# Substitutions in a minibinder against a Chloroflexota nucleoside deaminase

A site built largely from loops poses a mixed chemical problem: its exposed backbone groups need hydrogen-bond partners, while the prolines and aliphatic side chains among them need nonpolar cover. Here an 84-residue helical minibinder was varied against such a site on a nucleoside deaminase from Chloroflexota. All structures and binding effects described were computed, and none was measured.

Target sequence: MSSPVMRCGYNYGRLTGMDQFMQRAYELAVQSRDENGAPYGAVIVRGEAIIGEGRNITHQNNDPTSHAEIEAIRDAKVQDSYADTVMYATGLPCIMCAGAIVRMNIPKVIVGAVPPNNISLAFMREHGIEVIELDSEACKQLVGLA

Starting binder sequence: DELEEAARRLARYFRRNPEFGREFERALASIIAYYADDEELLRRMVSAFIRMVGKLAEKGEKGLSPEEFERRLRNIHDFLMGIS

Predicted complex (target, then binder):
């Protein structure tokens, strides 16, 4: 869908802080929840395009590493560089996913909900990653935080 | 007082559903073991766990399936452990 209406007519973020990209990550999280999986979603954005997206499928695939962030990187495939991208994640990336984000040189991560255990937040910031915490009520509700 | 109310709700719910009590105990033990070296963080995690699962038990009293309760309990535990 390349319709200008999709980009112009939606005022999603005024109450929750979510823009269209976090909204897509949220929809992916809901999809995983509806599949009886862990309710996490992520997208990787370059400019105004989603170049990769994923939901947590650890339970669905019986694979403990298939977190949403990893799936989004897998979906984006090999890139000449990730240095001009932003990742949107409904929950704070865990230490495994944070390592992948640093390894790919994704310079910015926008996070919907941050848990009380947030060691990976400091880890990413110490490695030069800009991390923006939205404190999204919708994302918090997915994981039972709100 | 909110924490105490959540704990009382959990006790009542687990008396009716002892399998969930055992799952709760395992998850709580996991949280305690993981945060054992940081008493302040441990306190915050245990309090959060009790309140979140107390809210889940309220929904369980309103008809959540056993499978849905177990799944949400796991999700709460994983979130507090930073496994997302």
């Amino acid at each position: 869908m390349s319709s200008p209406v999709m980009r112009c007519g939606y005022n999603y973020g005024r109450l929750t802080g979510m823009d269209q990209f976090m909204q897509r990550a949220y929809e992916l999280a809901v999809q995983s929840r509806d599949e009886n999986g862990a309710p996490y979603g992520a997208v990787i954005v370059r400019g105004e395009a989603i170049i990769g997206e994923g939901r947590n499928i650890t339970h669905q695939n019986n694979d403990p590493t298939s977190h949403a962030e990893i799936e989004a990187i897998r979906d984006a495939k090999v890139q000449d560089s990730y240095a001009d991208t932003v990742m949107y994640a409904t929950g704070l990336p865990c230490i495994m996913c944070a390592g992948a984000i640093v390894r790919m040189n994704i310079p910015k991560v926008i996070v919907g909900a941050v848990p009380p255990n947030n060691i990976s937040l400091a880890f990413m910031r110490e490695h030069g990653i800009e991390v923006i915490e939205l404190d999204s009520e919708a994302c918090k509700q997915l994981v039972g935080l709100a | 007082d909110e924490l105490e109310e959540a704990a009382r709700r959990l006790a009542r719910y687990f008396r009716r559903n002892p399998e969930f009590g055992r799952e709760f105990e395992r998850a709580l033990a996991s949280i305690i073991a993981y945060y054992a070296d940081d008493e302040e963080l441990l306190r915050r995690m245990v309090s959060a766990f009790i309140r979140m699962v107390g809210k889940l038990a309220e929904k369980g009293e309103k008809g959540l399936s056993p499978e849905e309760f177990e799944r949400r309990l796991r999700n709460i535990h994983d979130f507090l452990m930073g496994i997302s």

The starting binder engaged the target mainly through helix 4 and its terminal Ser84, with additional contacts from helices 2 and 3. Each variant was made from the running best.

## 1. M45Q+S84N

M45Q+S84N left the modelled interaction about as strong, and the starting design stayed. Binder Met45 had rested against target Pro116, and binder Ser84 had hydrogen-bonded to target His67 and Leu92. The variant could not be placed reliably, so its contacts were unknown.

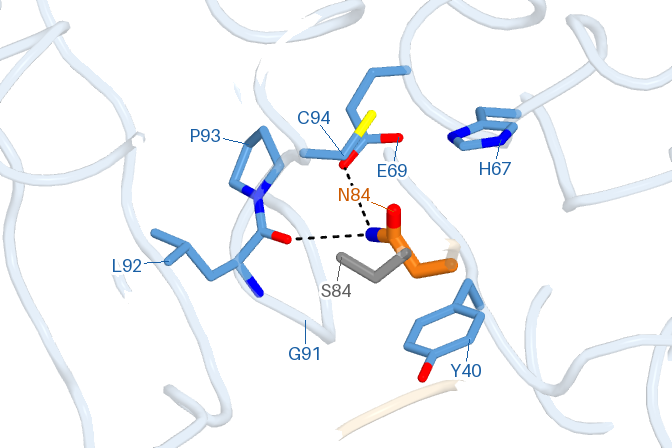
S84N, with the old side chain gray, the new one orange, and target residues including Tyr40, His67 and Leu92 blue. These views use one predicted model apiece and draw its polar contacts as dashes; the discussion ignores those that don't recur across predictions.

## 2. D78Y

With D78Y, the design was more likely to bind, by the model, and became the running best. In helix 4, Asp78 had lacked a steady partner, whereas the tyrosine lay against target Ala38, probably burying nonpolar surface that a carboxylate covers poorly. Binder Ser84 also traded its bond to target Leu92 for new ones to His67 and Ala68.

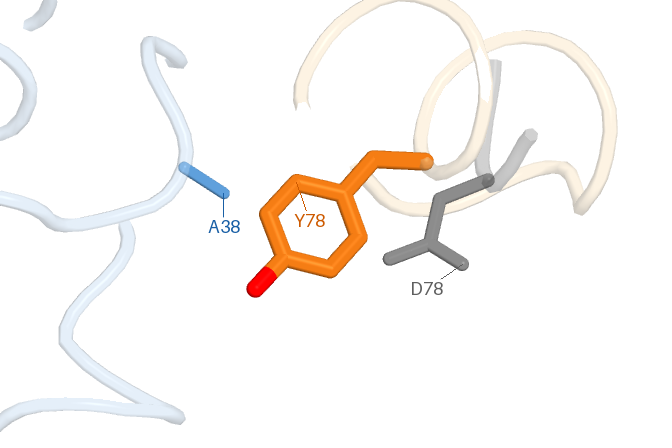
D78Y beside target Ala38.

## 3. N75V+L80Q+I83W

N75V+L80Q+I83W weakened the modelled interaction and was dropped. Binder Asn75, Leu80 and Ile83 had touched target Pro39, Pro116 and Tyr40, respectively. No dependable structure emerged; added polarity at 80 or bulk at 83 may have suited those rings poorly.

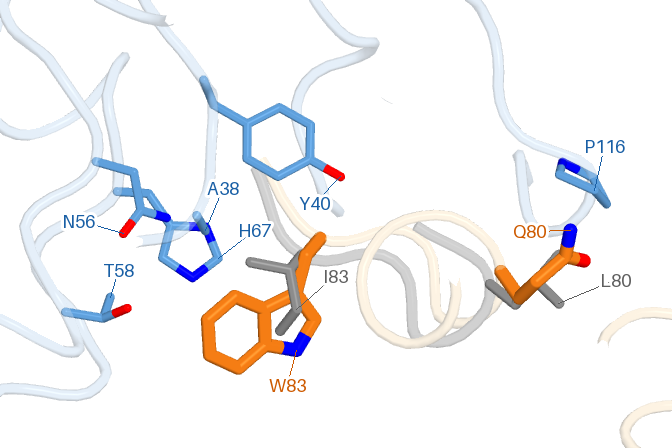
I83W and L80Q with target Tyr40, His67 and Pro116.

## 4. R44F+K59M+L80W

R44F+K59M+L80W made binding far less likely, by the model, and was discarded. Of the replaced residues, only Leu80 had a firm contact, with target Pro116. Tryptophan may have crowded that spot, but the new arrangement was too uncertain to tell.

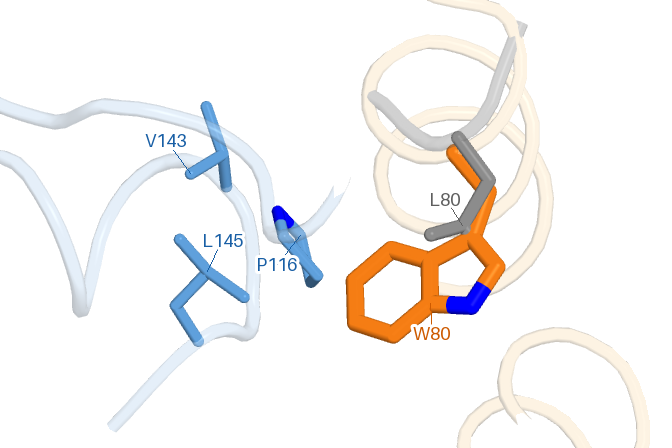
L80W with target Pro116, Val143 and Leu145.

## 5. R44H+R74E+N75I

The modelled interaction became much weaker with R44H+R74E+N75I, which was not kept. Binder Arg74 had hydrogen-bonded to target Asn36, and binder Asn75 had met target Pro39. Charge reversal and a branched side chain could each have disturbed this stretch of helix 4, though no reliable complex was obtained.

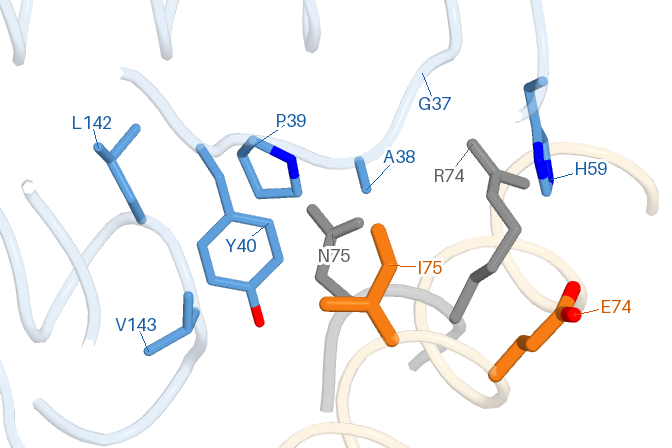
N75I and R74E with target Pro39, His59 and Val143.

## 6. M52L+R71M+F79T

M52L+R71M+F79T strengthened the modelled interaction and was carried forward. Binder Phe79 had spread across a nonpolar patch that included target Pro115 and Leu145. The smaller threonine still reached Leu145 and hydrogen-bonded to target Tyr40 and the Val143 backbone.

Binder Met71 kept the contact with target Arg33 without arginine's like charge, and binder Leu52 stayed against target Leu145. Either the new bonds or the relieved repulsion could explain the gain.

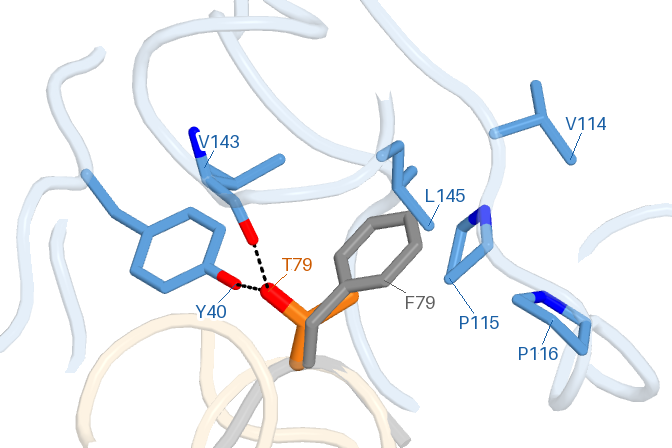
F79T among target Tyr40, Pro115, Val143 and Leu145.

## 7. M45N+I76M

The M45N+I76M variant was less likely to bind, by the model, and was set aside. In helix 3, Met45 had covered target Pro116 and Asn117, but asparagine reached only Asn117. Binder position 76 retained its contact with target Gly144, so poorer cover of the proline was a plausible cause, although binder Arg44 now touched it.

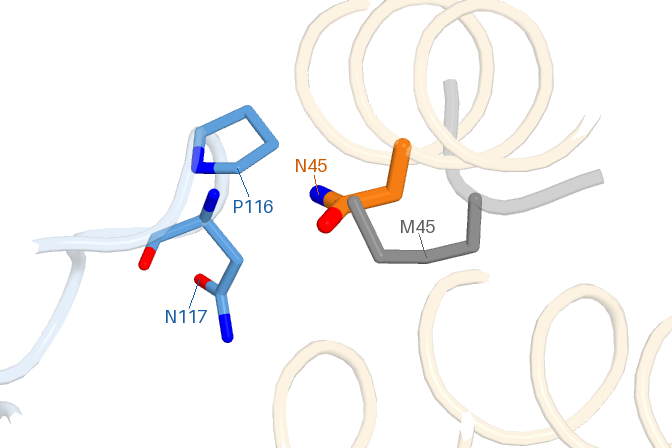
M45N beside target Pro116 and Asn117.

## 8. F20L+N75S

F20L+N75S gave a stronger modelled interaction and a new running best. Binder position 20 had no steady target contact before or after. Ser75 stayed against target Pro39 but gave up asparagine's contacts with Leu142 and Val143, while binder Arg74 and Tyr78 gained hydrogen bonds to target Asn36. The shorter side chain may have let helix 4 settle toward that loop.

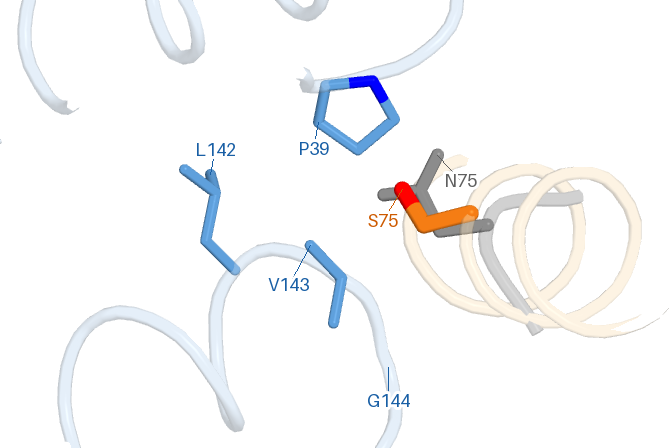
N75S with target Pro39, Leu142 and Val143.

## 9. D37S+I83V

Binding became more likely, by the model, with D37S+I83V, and both substitutions were retained. In the binder's tail, Ile83 had only grazed several residues, whereas valine sat against target Ala38, perhaps fitting more neatly. Binder position 37 made no steady contact, but removing its charge could also have mattered.

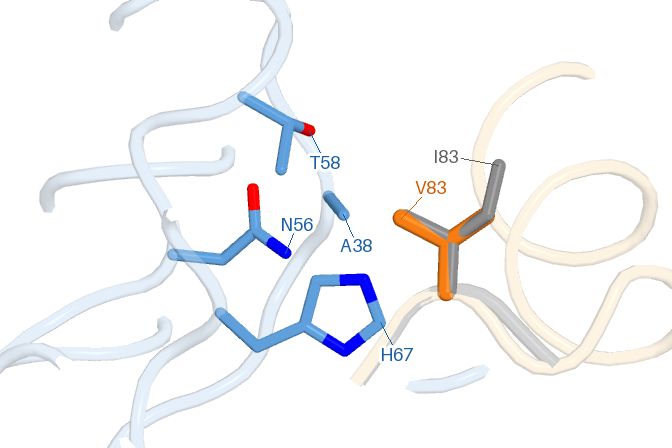
I83V with target Ala38, Asn56, Thr58 and His67.

## 10. S75N

The reversion S75N weakened the modelled interaction, so serine stayed. Asparagine regained target Val143, but binder Thr79 lost its packing there, and binder Arg74 and Tyr78 lost contacts with target Asn36. This isolated comparison suggested that the larger residue gained its contact at its neighbours' expense.

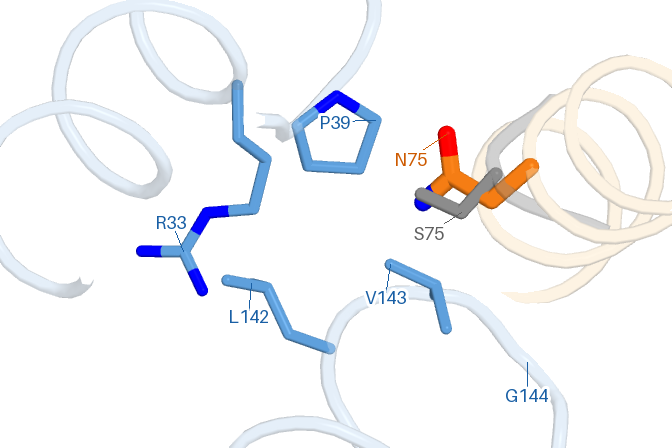
S75N with target Pro39, Leu142 and Val143.

## 11. G82H+V83H

With G82H+V83H, the design was far less likely to bind, by the model, and was rejected. Where the binder's glycine had hardly reached the target, His82 hydrogen-bonded to the backbone of target Leu92 and Asn117. Binder His83 exchanged packing against target Ala38 for a backbone bond to Tyr40. The added bonds did not explain the decline; burying two bulky polar rings may have been costly.

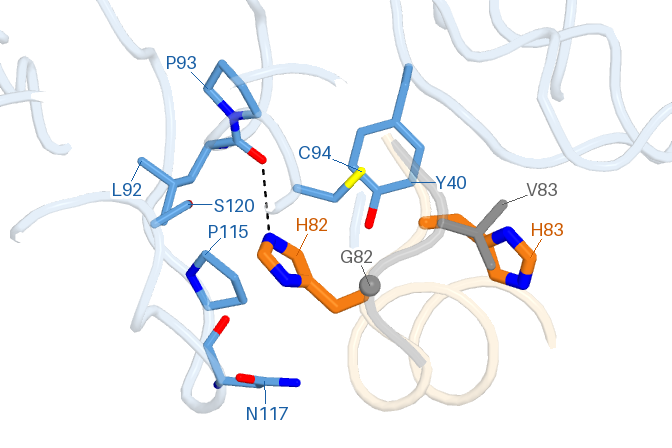
V83H and G82H with target Tyr40, Leu92, Cys94 and Asn117.

## 12. M71Q+S75G

M71Q+S75G greatly weakened the modelled interaction and was not adopted. Binder Gln71 still met target Arg33, but Gly75 only brushed target Pro39, and binder Tyr78 and Thr79 lost their bonds to the target backbone. Despite new contacts elsewhere, glycine may have loosened helix 4, though its effect was not isolated.

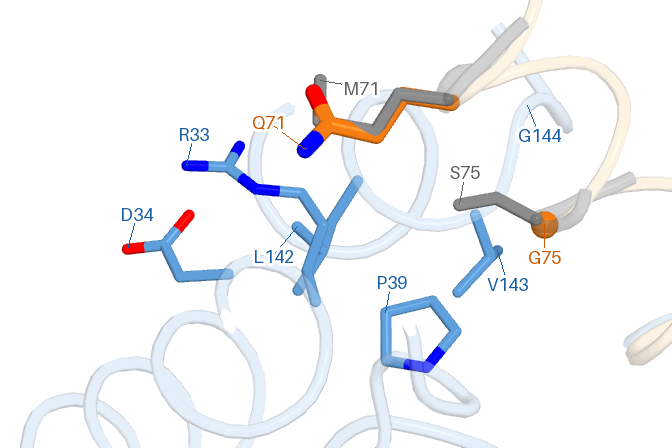
S75G and M71Q with target Arg33, Pro39 and Val143.

## 13. Y34H+R44E+R51K

Y34H+R44E+R51K made the design more likely to bind, by the model, and it became the running best. Binder positions 34 and 51 had no steady partners, and Glu44 lost arginine's bond to the target Pro116 backbone. Binder Tyr78 gained packing against target Pro39, but the contacts offered no clear explanation.

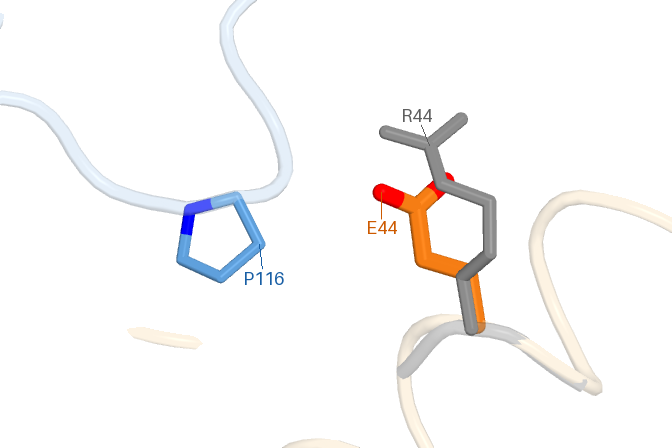
R44E beside target Pro116.

## 14. Y35F+Y78R+S84D

A much weaker modelled interaction followed Y35F+Y78R+S84D, which was dropped. Binder Phe35 lost tyrosine's hydrogen bond to target Asn117, and Arg78 kept only Ala38 of the target's Asn36–Pro39 loop. Binder Asp84 brought a negative charge close to target Glu69. Any of these could have contributed.

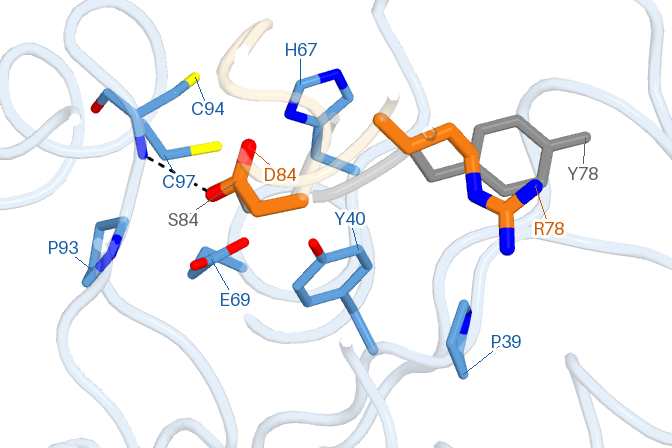
S84D and Y78R with target Pro39, Tyr40, His67 and Glu69.

## 15. L52F+R74Q

L52F+R74Q left the design far less likely to bind, by the model, and was discarded. Binder Phe52 reached target Pro116 as well as Leu145, but Gln74 lost arginine's hold on target Asn36, and binder Tyr78 lost its bond there too. Glutamine may have been too short, or the phenyl ring may have shifted the binder.

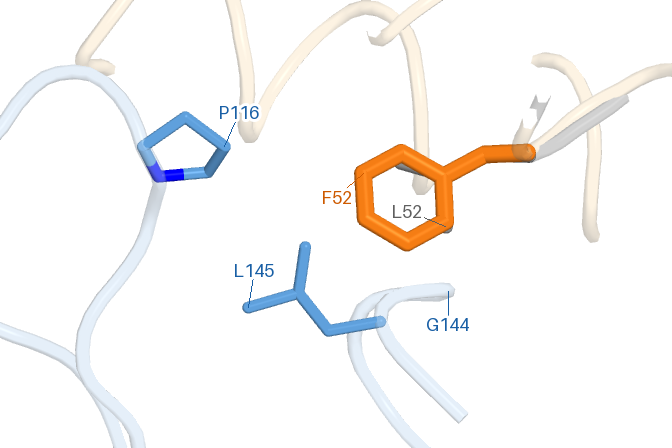
L52F with target Pro116, Gly144 and Leu145.

## 16. R74Y+S84H

The modelled interaction weakened sharply with R74Y+S84H, leaving the running best unchanged. Binder Arg74 had bonded to target Asn36, and binder Ser84 to target Asn56, His67, Ala68, Glu69 and Cys94. Rings might not reproduce those bonds, but the variant's placement remained unresolved.

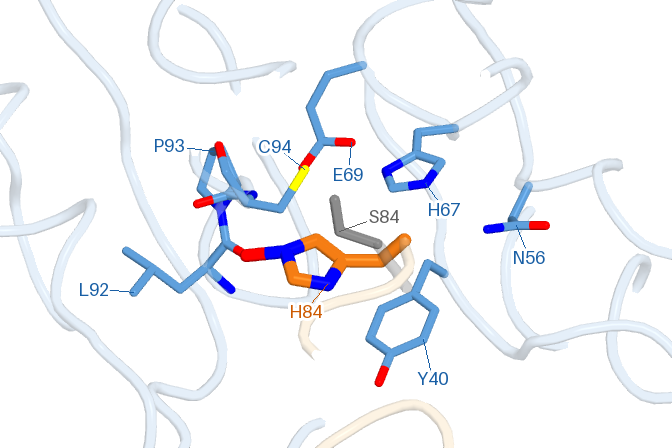
S84H with target Asn56, His67, Glu69 and Cys94.

## 17. M45A+S75K+T79A

M45A+S75K+T79A was far less likely to bind, by the model, and was not retained. No trustworthy geometry resulted. The alanines removed the side chains that had covered target Pro116 and bonded to Tyr40 and Val143, while lysine was probably too large beside target Pro39.

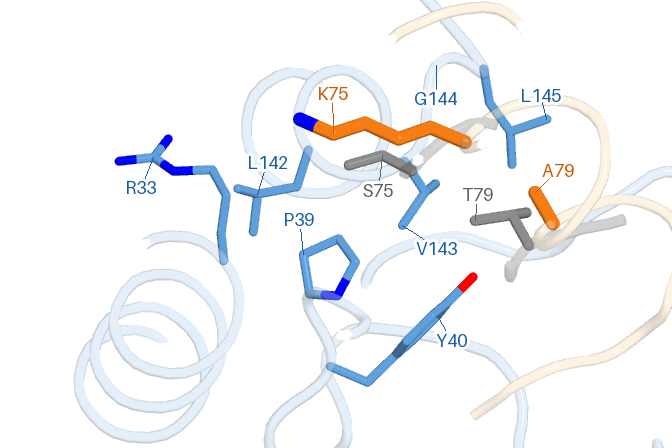
T79A and S75K with target Pro39, Tyr40 and Val143.

## The final design and what the predictions favored

Variant 13 was the overall best and was far more likely to bind than the start, by the model. It carried F20L+Y34H+D37S+R44E+R51K+M52L+R71M+N75S+D78Y+F79T+I83V.

Final binder sequence: DELEEAARRLARYFRRNPELGREFERALASIIAHYASDEELLREMVSAFIKLVGKLAEKGEKGLSPEEFEMRLRSIHYTLMGVS

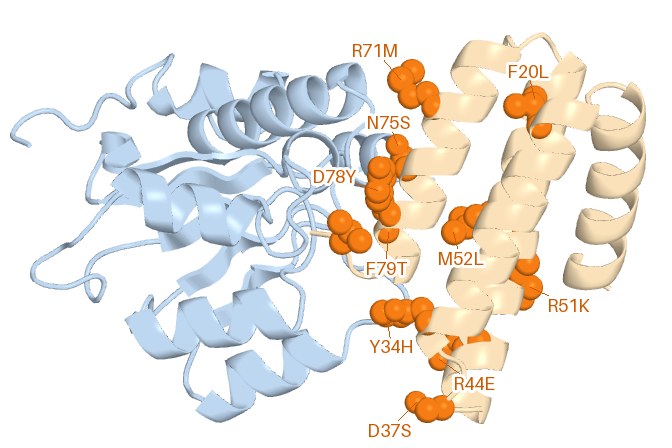
The final complex, with the target pale blue, the binder pale orange, and side chains that differ from the start as orange spheres.

Helix 4 and the tail carried most of the interface. The clearest preferences, each tested alone, were tyrosine over aspartate at binder position 78, along the target's Asn36–Pro39 loop, and serine over asparagine at 75, against target Pro39.

Combined substitutions gave less direct support for the rest. The predictions favored hydrogen-bonding side chains at binder Arg74, Thr79, Ser84 and Tyr35, facing target Asn36, Tyr40, His67 and Asn117, respectively. They also favored nonaromatic, nonpolar binder residues: Met45 and Leu80 at target Pro116, Leu52 at target Leu145, Met71 at target Arg33, and Val83 at target Ala38.

On the same evidence, the predictions favored avoiding bulky rings at binder positions 80 and 82–84, glycine or large residues at 75, replacement of Arg74, and like charges beside target Arg33 or Glu69.